# Designing a minibinder against a DUF3168 domain-containing protein

Our target was a DUF3168 domain-containing protein: MNDSLFADLATWIDAALSEPLPEGIAAFHFNLYDSSTTYDLELVGAPTYHPEDPDWACDDIFMSSSPRFEIASEAVGPDWEAGLQAISQMILRYLDAASAGASRLKASRAVSLGFVDGDLHLVWSAG

We started from this minibinder: VPEFEPPSELANRLAEEGARAVKRANRRRGGGPNPEERQRLIEAVVEELAPLLDEDETRFVREVMQYRV

This is the structural model for those sequences.
């Protein structure tokens, strides 16, 4: 079950990164949307990265094409905090893979995750 | 609203800038998802922008912001 969800997520990330990416992406951020029965994922690339100021994740020069990747909220826990943690772990698992997509994300300064109306959570950074 | 054409370049730019402003405000509040505050901020921005826009443009801006925030 979790392996099937991870495989689907990984496929979606690969597809999002297969789009032509603009020059100048400094960091990547996964936006989460709480849509009642699903958490919907969107990948963005920001032109700047500021480790002390999370506003960087609000300024995108790249955004993954629609539709967003939908995750059944019940599949990842009883509440948004559990869901955020579970999705963070799947993104970290993706980044640990020896894939072109993982390498592309790690060619930036950081990868983060957060609800659009909540805190930014760092998943990975270059240093 | 990825499949809808914007009714004008102005509406498109204002929708994007409006969404960015709401995301910044939410990020500074912090915590977890708060759909009531998110909707309140969207409507506040739309209300400020409405004098610059016609009815179709205002509807577009609101819809895009509701999708992107």
């Amino acid at each position: 079950m979790n392996d099937s969800l991870f495989a689907d997520l990984a496929t979606w990330i690969d597809a999002a990164l297969s789009e032509p990416l603009p020059e100048g992406i400094a960091a990547f951020h996964f936006n989460l949307y709480d849509s009642s029965t699903t958490y919907d994922l969107e990948l963005v690339g920001a032109p700047t990265y500021h480790p002390e100021d999370p506003d960087w994740a609000c300024d995108d020069i790249f955004m993954s094409s629609s539709p967003r990747f939908e995750i059944a909220s019940e599949a990842v826990g009883p509440d948004w905090e559990a869901g955020l943690q579970a999705i963070s772990q799947m993104i970290l698992r993706y980044l640990d893979a020896a894939s072109a997509g993982a390498s592309r994300l790690k060619a930036s300064r950081a990868v983060s995750l957060g609800f659009v109306d909540g805190d930014l959570h760092l998943v990975w950074s270059a240093g | 609203v990825p499949e809808f054409e914007p009714p004008s370049e102005l509406a498109n730019r204002l929708a994007e800038e409006g969404a960015r402003a709401v995301k910044r405000a939410n990020r500074r509040r912090g915590g977890g998802p708060n759909p009531e505050e998110r909707q309140r901020l969207i409507e506040a921005v739309v209300e400020e922008l409405a004098p610059l826009l016609d009815e179709d443009e205002t509807r577009f801006v609101r819809e895009v912001m509701q999708y992107r925030v």

All the structures and outcomes were computed rather than measured, so take every effect on binding as a prediction.

## The end of helix 1 and the adjoining loop

We began with N26L, and predicted affinity went up. Both asparagine and leucine, here on the binder's first helix, rested against target D117, so the contacts did not explain the gain. Leucine's greater preference for helices may have helped. This mutant became the incumbent, the design to build on and to beat.

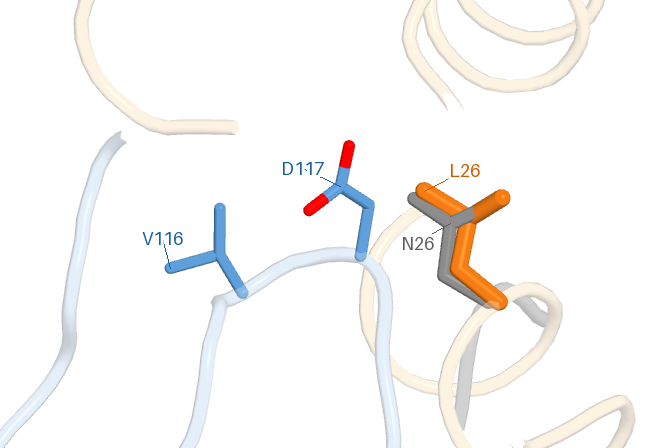
Here is N26L beside target V116 and D117, with the old side chain gray, the new one orange and the target's residues blue. Dashes in these pictures mark polar contacts in a single prediction; only those that persist from model to model count as bonds in the text.

Next came E3A, L26N and R28K, which computed as negative for binding against the incumbent. Binder position 3 had no lasting contact either way, and L26N undid the leucine. In the loop, lysine lost the salt bridge that binder R28 had made to target D55, while binder R24 gained one. The reversion alone might account for the drop.

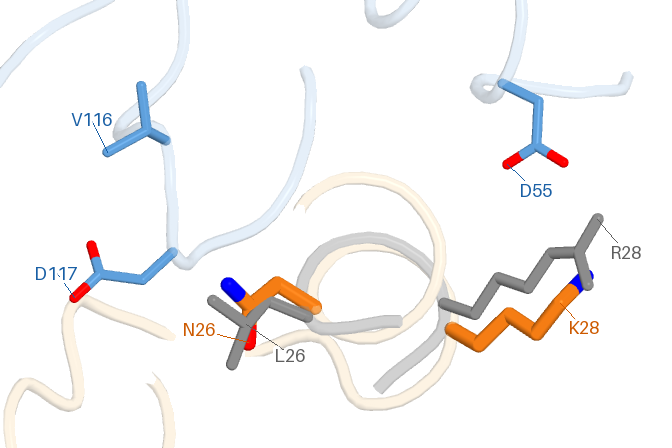
L26N and R28K appear with target D55, V116 and D117.

Under L26K, P33F and V69F, predicted binding was severely impaired. Binder L26 had touched target D117, P33 had nestled against target W80 and F115, and V69 had only grazed the surface. The mutant could not be placed reliably, so crowding by the larger ring at position 33 was only one possible explanation.

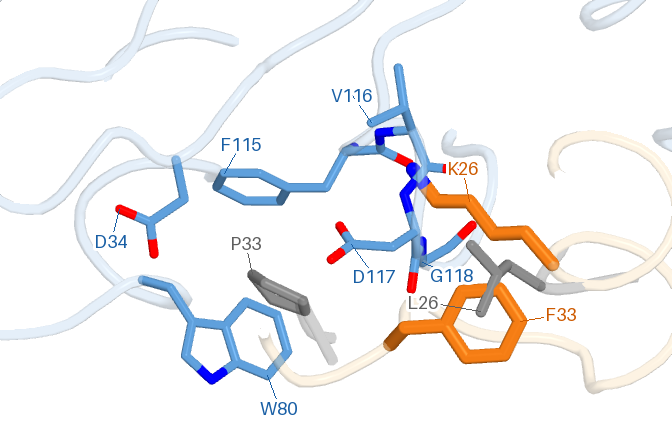
P33F and L26K are laid onto the earlier design's pose, near target W80, F115 and D117.

With L26Y, R27S and P33Y, predicted affinity fell sharply, and no trustworthy complex emerged. Binder R27 had hydrogen-bonded to the backbone of target F115 and G118, a reach probably beyond serine. But bulky tyrosines had replaced the contacting leucine and proline too, so the blame could not be divided.

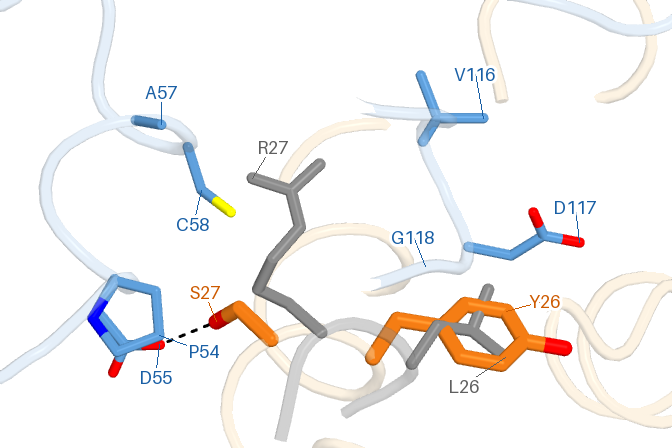
R27S and L26Y are shown with target P54, C58, D117 and G118.

R28E, computed against the incumbent, was negative for binding. The salt bridge to target D55 gave way to a glutamate close to that aspartate. Binder R24 again picked up a bridge to D55, but apparently could not make up for turning an attraction into a repulsion.

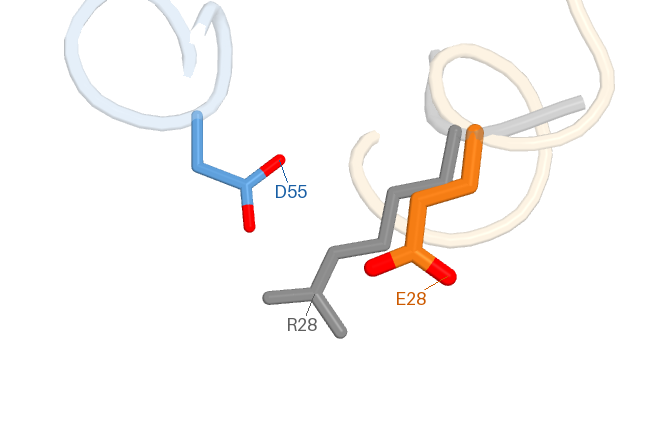
This view shows R28E with target D55.

## Across the three helices

Binding under R38Y, Y67D and R68W was predicted to be greatly impaired. On helix 2, binder R38 had formed a salt bridge with target D117. On helix 3, binder Y67 had lain against target R68, and the binder's own R68 against target M63, both also making backbone hydrogen bonds. Without a dependable model of the mutant complex, we could not tell which change mattered.

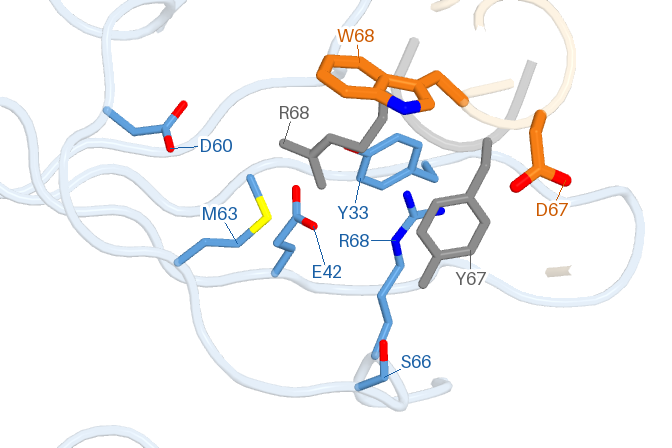
Binder mutations R68W and Y67D appear with target Y33, D60, M63 and R68.

For N12A, R20Y and R38D, predicted affinity rose. Binder position 12 made no stable contact before or after. Y20 exchanged arginine's salt bridge with target D59 for packing against target C58 and D59, which may suit a broad ring. Nearby, binder K23 gained a hydrogen bond to the target C58 backbone, R27 settled against that cysteine, and R24 shifted from target C58 and D59 into a bridge with D55.

Yet binder D38 replaced a salt bridge with a like charge beside target D117, and binder R68 lost touch with target M63. Perhaps gains along helix 1 outweighed those costs. All three mutations were carried forward.

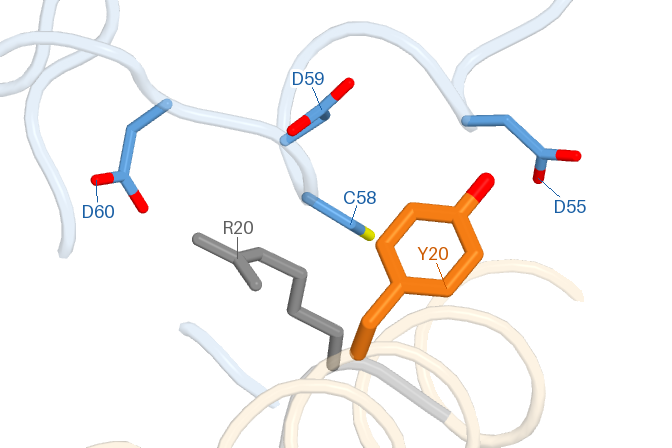
R20Y is shown with target D55, C58, D59 and D60.

Against this new incumbent, R13L, A19V and E37V computed as strongly negative for binding. None of the original residues had held a steady contact with the target, yet the mutant found no convincing placement. The contacts offered no explanation.

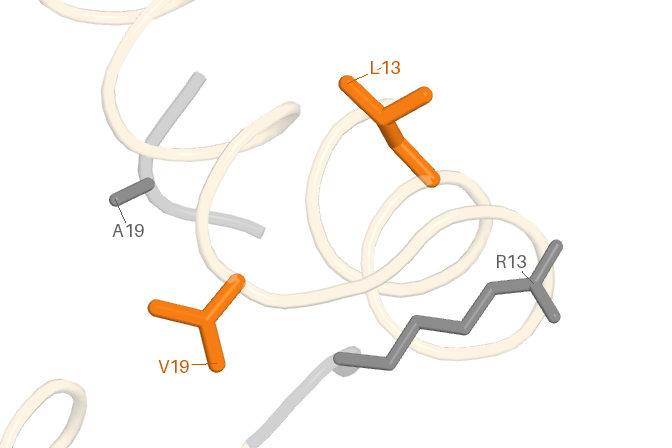
R13L and A19V are laid onto the earlier design's pose, with no target residue close enough to draw.

Under A19V, G30E and E37V, predicted binding improved. Binder G30 had brushed target D117, G118 and D119, and none of the new side chains kept a steady contact. Elsewhere, a backbone hydrogen bond to target D119 passed from binder G31 to R27, binder R28 met target P54, and R24 returned to target C58 as K23 lost its hydrogen bond there.

The benefit therefore looked indirect, perhaps a resettling of the loop. The shared valines also cast suspicion on R13L in the previous mutant, although G30E might have compensated for them here. This mutant became the incumbent.

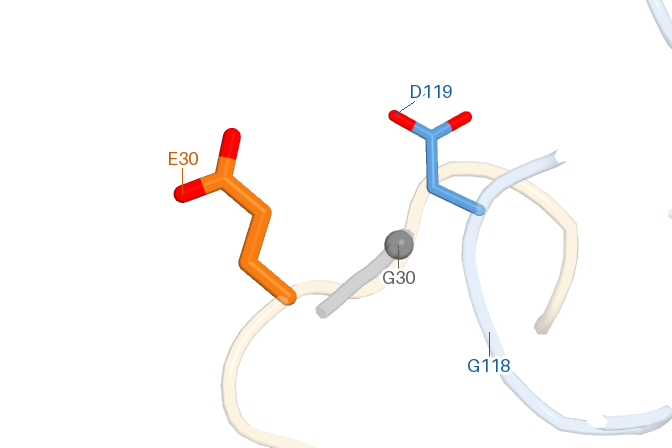
Here is G30E with target G118 and D119.

With V1S, Y20L and R68Q, predicted affinity went down. Binder S1 made closer contact with target S66 and P67, but L20 kept only target C58, and R24 lost its hold on target D55. Binder Q68 retained the backbone hydrogen bond to target Y33 while giving up what arginine provided in the incumbent: a salt bridge to target D60 and packing against M63. Losses on either helix could have contributed.

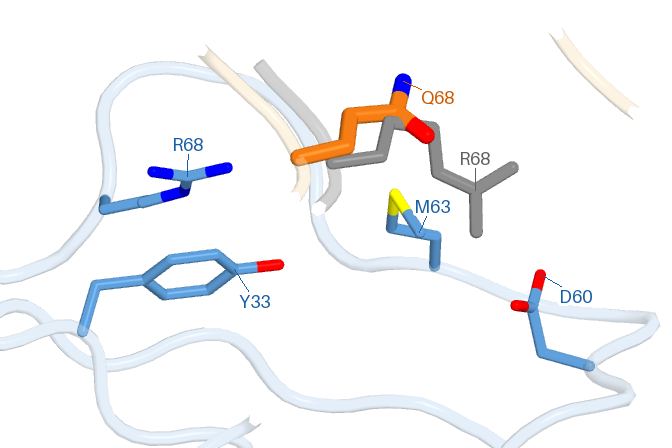
Binder mutation R68Q appears with target Y33, D60, M63 and R68.

## Facing the target's F115 and the loop beyond it

R27N, computed against the incumbent, was strongly negative for binding. Arginine had stretched along target P54 and C58 to hydrogen-bond with the backbone of target F115 and G118. Asparagine bonded to target P54 and D55 instead, and binder R28 lost its contacts with target D53 and P54. This single mutation suggested that the site needed arginine's combination of length and hydrogen-bond donors.

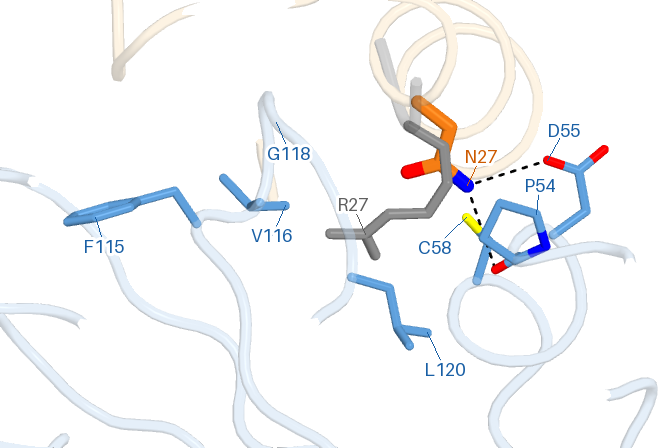
R27N is shown among target P54, D55, C58, F115 and G118.

Under P33R, modeled binding was heavily impaired. Proline had sat against target D34, W80 and F115. Arginine kept the aromatic contacts and added salt bridges to target D34 and D117, but binder K23, R24 and R27 lost contacts with target V116, C58 and D119, respectively. Proline's rigidity may have held the loop and helix in register. Notice that new salt bridges did not guarantee a better prediction.

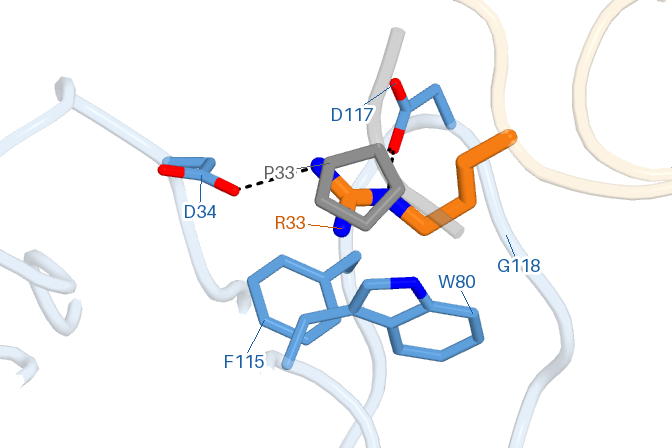
P33R appears with target D34, W80, F115 and D117.

## Helix 1, the loop and the C-terminal patch

For L26F, R28E and R68Y, predicted affinity dropped steeply, and the mutant's position on the target was uncertain. Binder R28 had bridged to target D53 and D55, and binder R68 to target D60. Removing those positive charges plausibly hurt, as R28E alone had, while the effect of phenylalanine beside target D117 remained unknown.

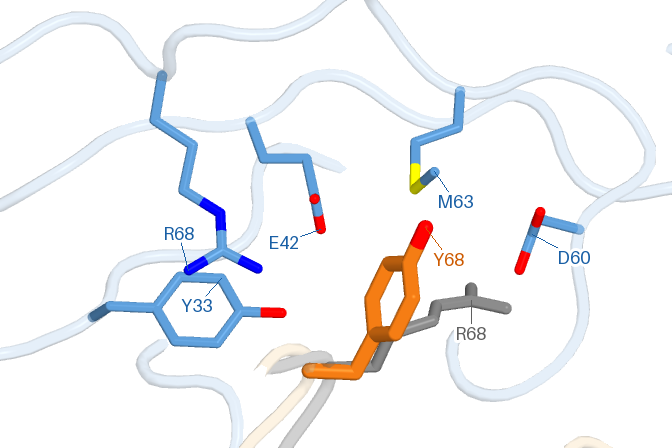
Binder mutation R68Y is laid onto the earlier design's pose, near target Y33, D60 and M63.

The computed outcome for L26V, G32Y and Y67L was far worse for binding than the incumbent, with no reliable complex. The original residues had touched target D117, skimmed W80 and leaned on target R68, respectively. Valine favors helices less than leucine does, and replacing glycine restricts a loop, but neither possibility was isolated from the loss of Y67's ring.

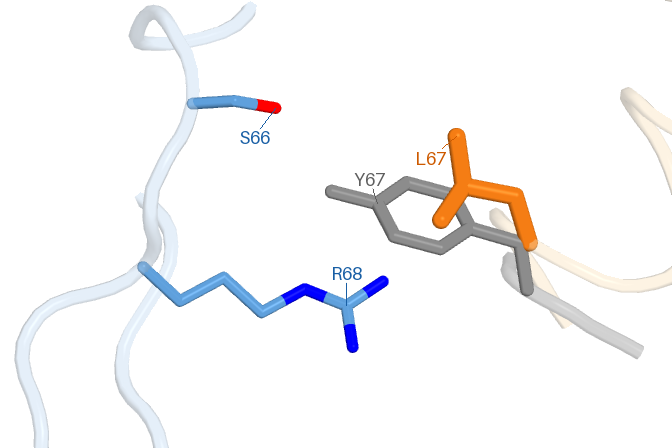
Here is Y67L with target S66 and R68.

Binding under Y20F, R27M and G32K was predicted to be badly impaired, and no credible arrangement was found. Binder position 20 kept a ring, while position 32 lost its glycine. Methionine could not donate arginine's hydrogen bonds to target F115 and G118, making R27M a reasonable but unproven suspect.

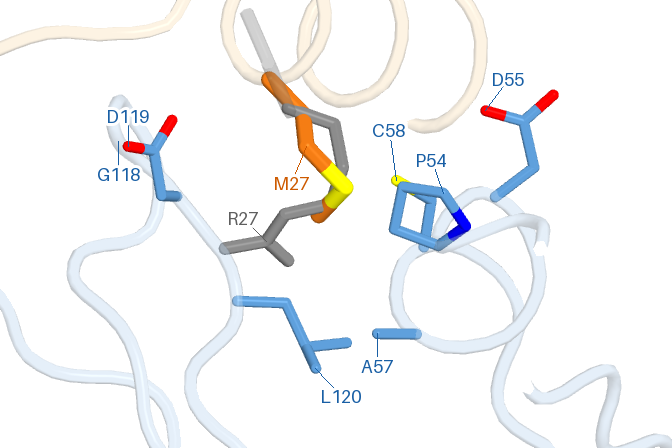
R27M is shown with target P54, C58, G118 and D119.

With K23Y, L26R and R68I, predicted affinity was far down. Binder K23 had lain against target C58 and V116, and L26 against target D117. Isoleucine could not reproduce binder R68's salt bridge to target D60, but the modeled complex was too uncertain to identify a cause.

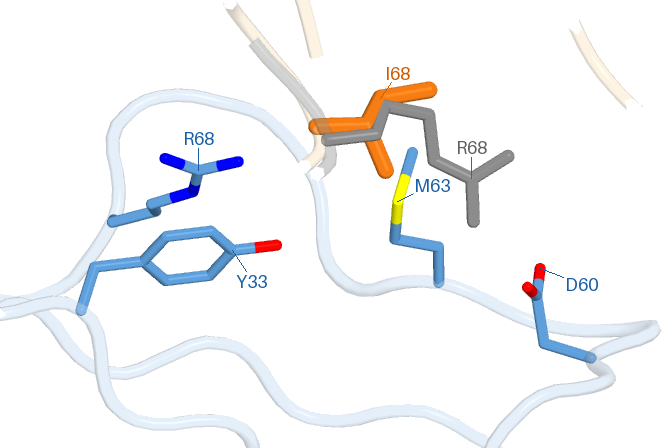
Binder mutation R68I is laid onto the earlier design's pose, beside target Y33, D60 and M63.

Compared with the incumbent, Y20R, R28E and Y67R computed as deeply negative for binding, without a settled placement. The mutant removed the ring lying on target C58 and D59, and risked like-charge repulsion both at target D53 and D55 and at target R68. Only R28E had been tested alone.

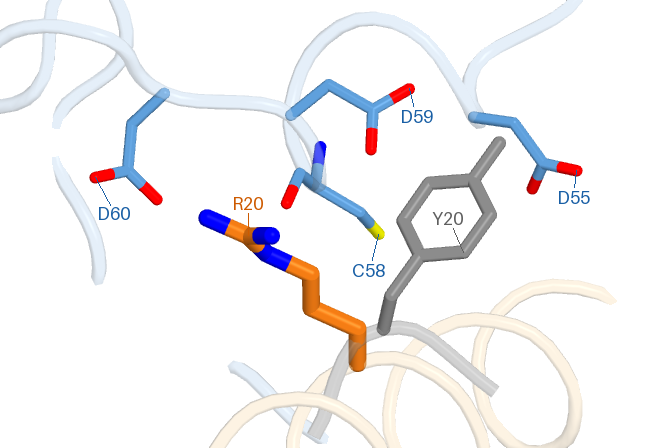
Y20R appears with target D55, C58, D59 and D60.

Under R24K, R27P and R28G, predicted binding was greatly impaired. Binder K24 preserved arginine's contacts with target D55 and C58. P27 and G28, however, scarcely reached the target, and binder R29 lost its hydrogen bond to the backbone of target D117. Losing the arginines at 27 and 28 seemed the likeliest cause, and proline may also have distorted the helix.

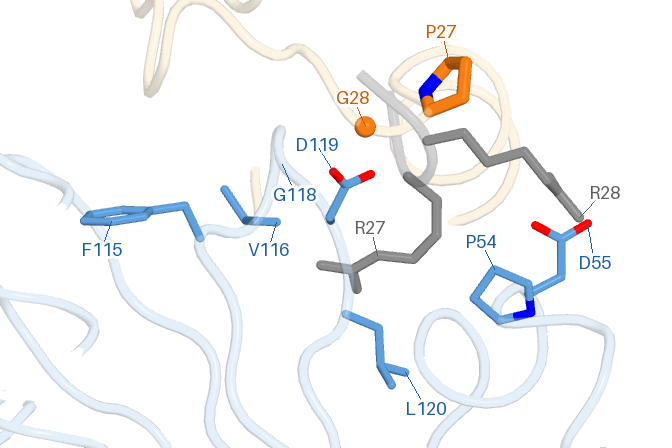
R27P and R28G are shown with target P54, D55, F115 and G118.

## The whole interface

The best design carried N12A, A19V, R20Y, N26L, G30E, E37V and R38D. Its interface was modeled with confidence, and it was predicted to bind far better than the start.

Here was its sequence: VPEFEPPSELAARLAEEGVYAVKRALRRREGGPNPEVDQRLIEAVVEELAPLLDEDETRFVREVMQYRV

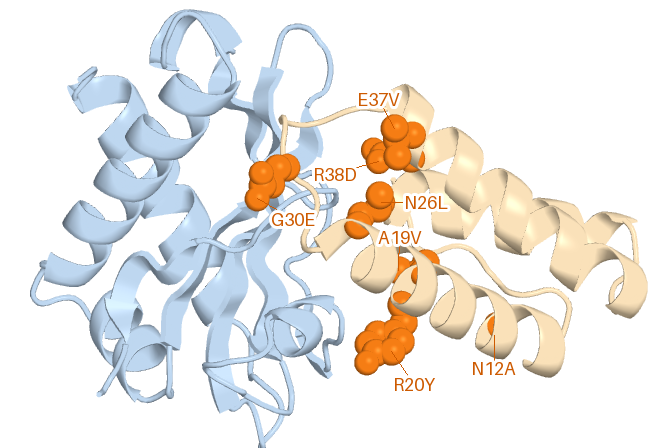
The whole final complex shows the target in pale blue and the binder in pale orange, with side chains that differ from the start as orange spheres.

So what did this target want? The predictions favored arginine at binder position 27, reaching the backbone of target F115 and G118, and proline at 33, against target W80 and F115. They also favored arginine at 28, facing target D53 and D55, and leucine over asparagine at 26. Single mutations supported each of those choices.

With less certainty, they favored an aromatic Y20 and the long, basic K23 and R24 on the binder, covering the target's surface around D55, C58 and D59. At the binder's C-terminal end, they favored Y67 against target R68, and arginine at 68 beside target D60 and M63.

The predictions argued against shortening binder residue 27, putting an acid at 28, or trading P33 for extra salt bridges. Positive charge appeared to suit this acidic surface where it left the surrounding packing and backbone hydrogen bonds intact.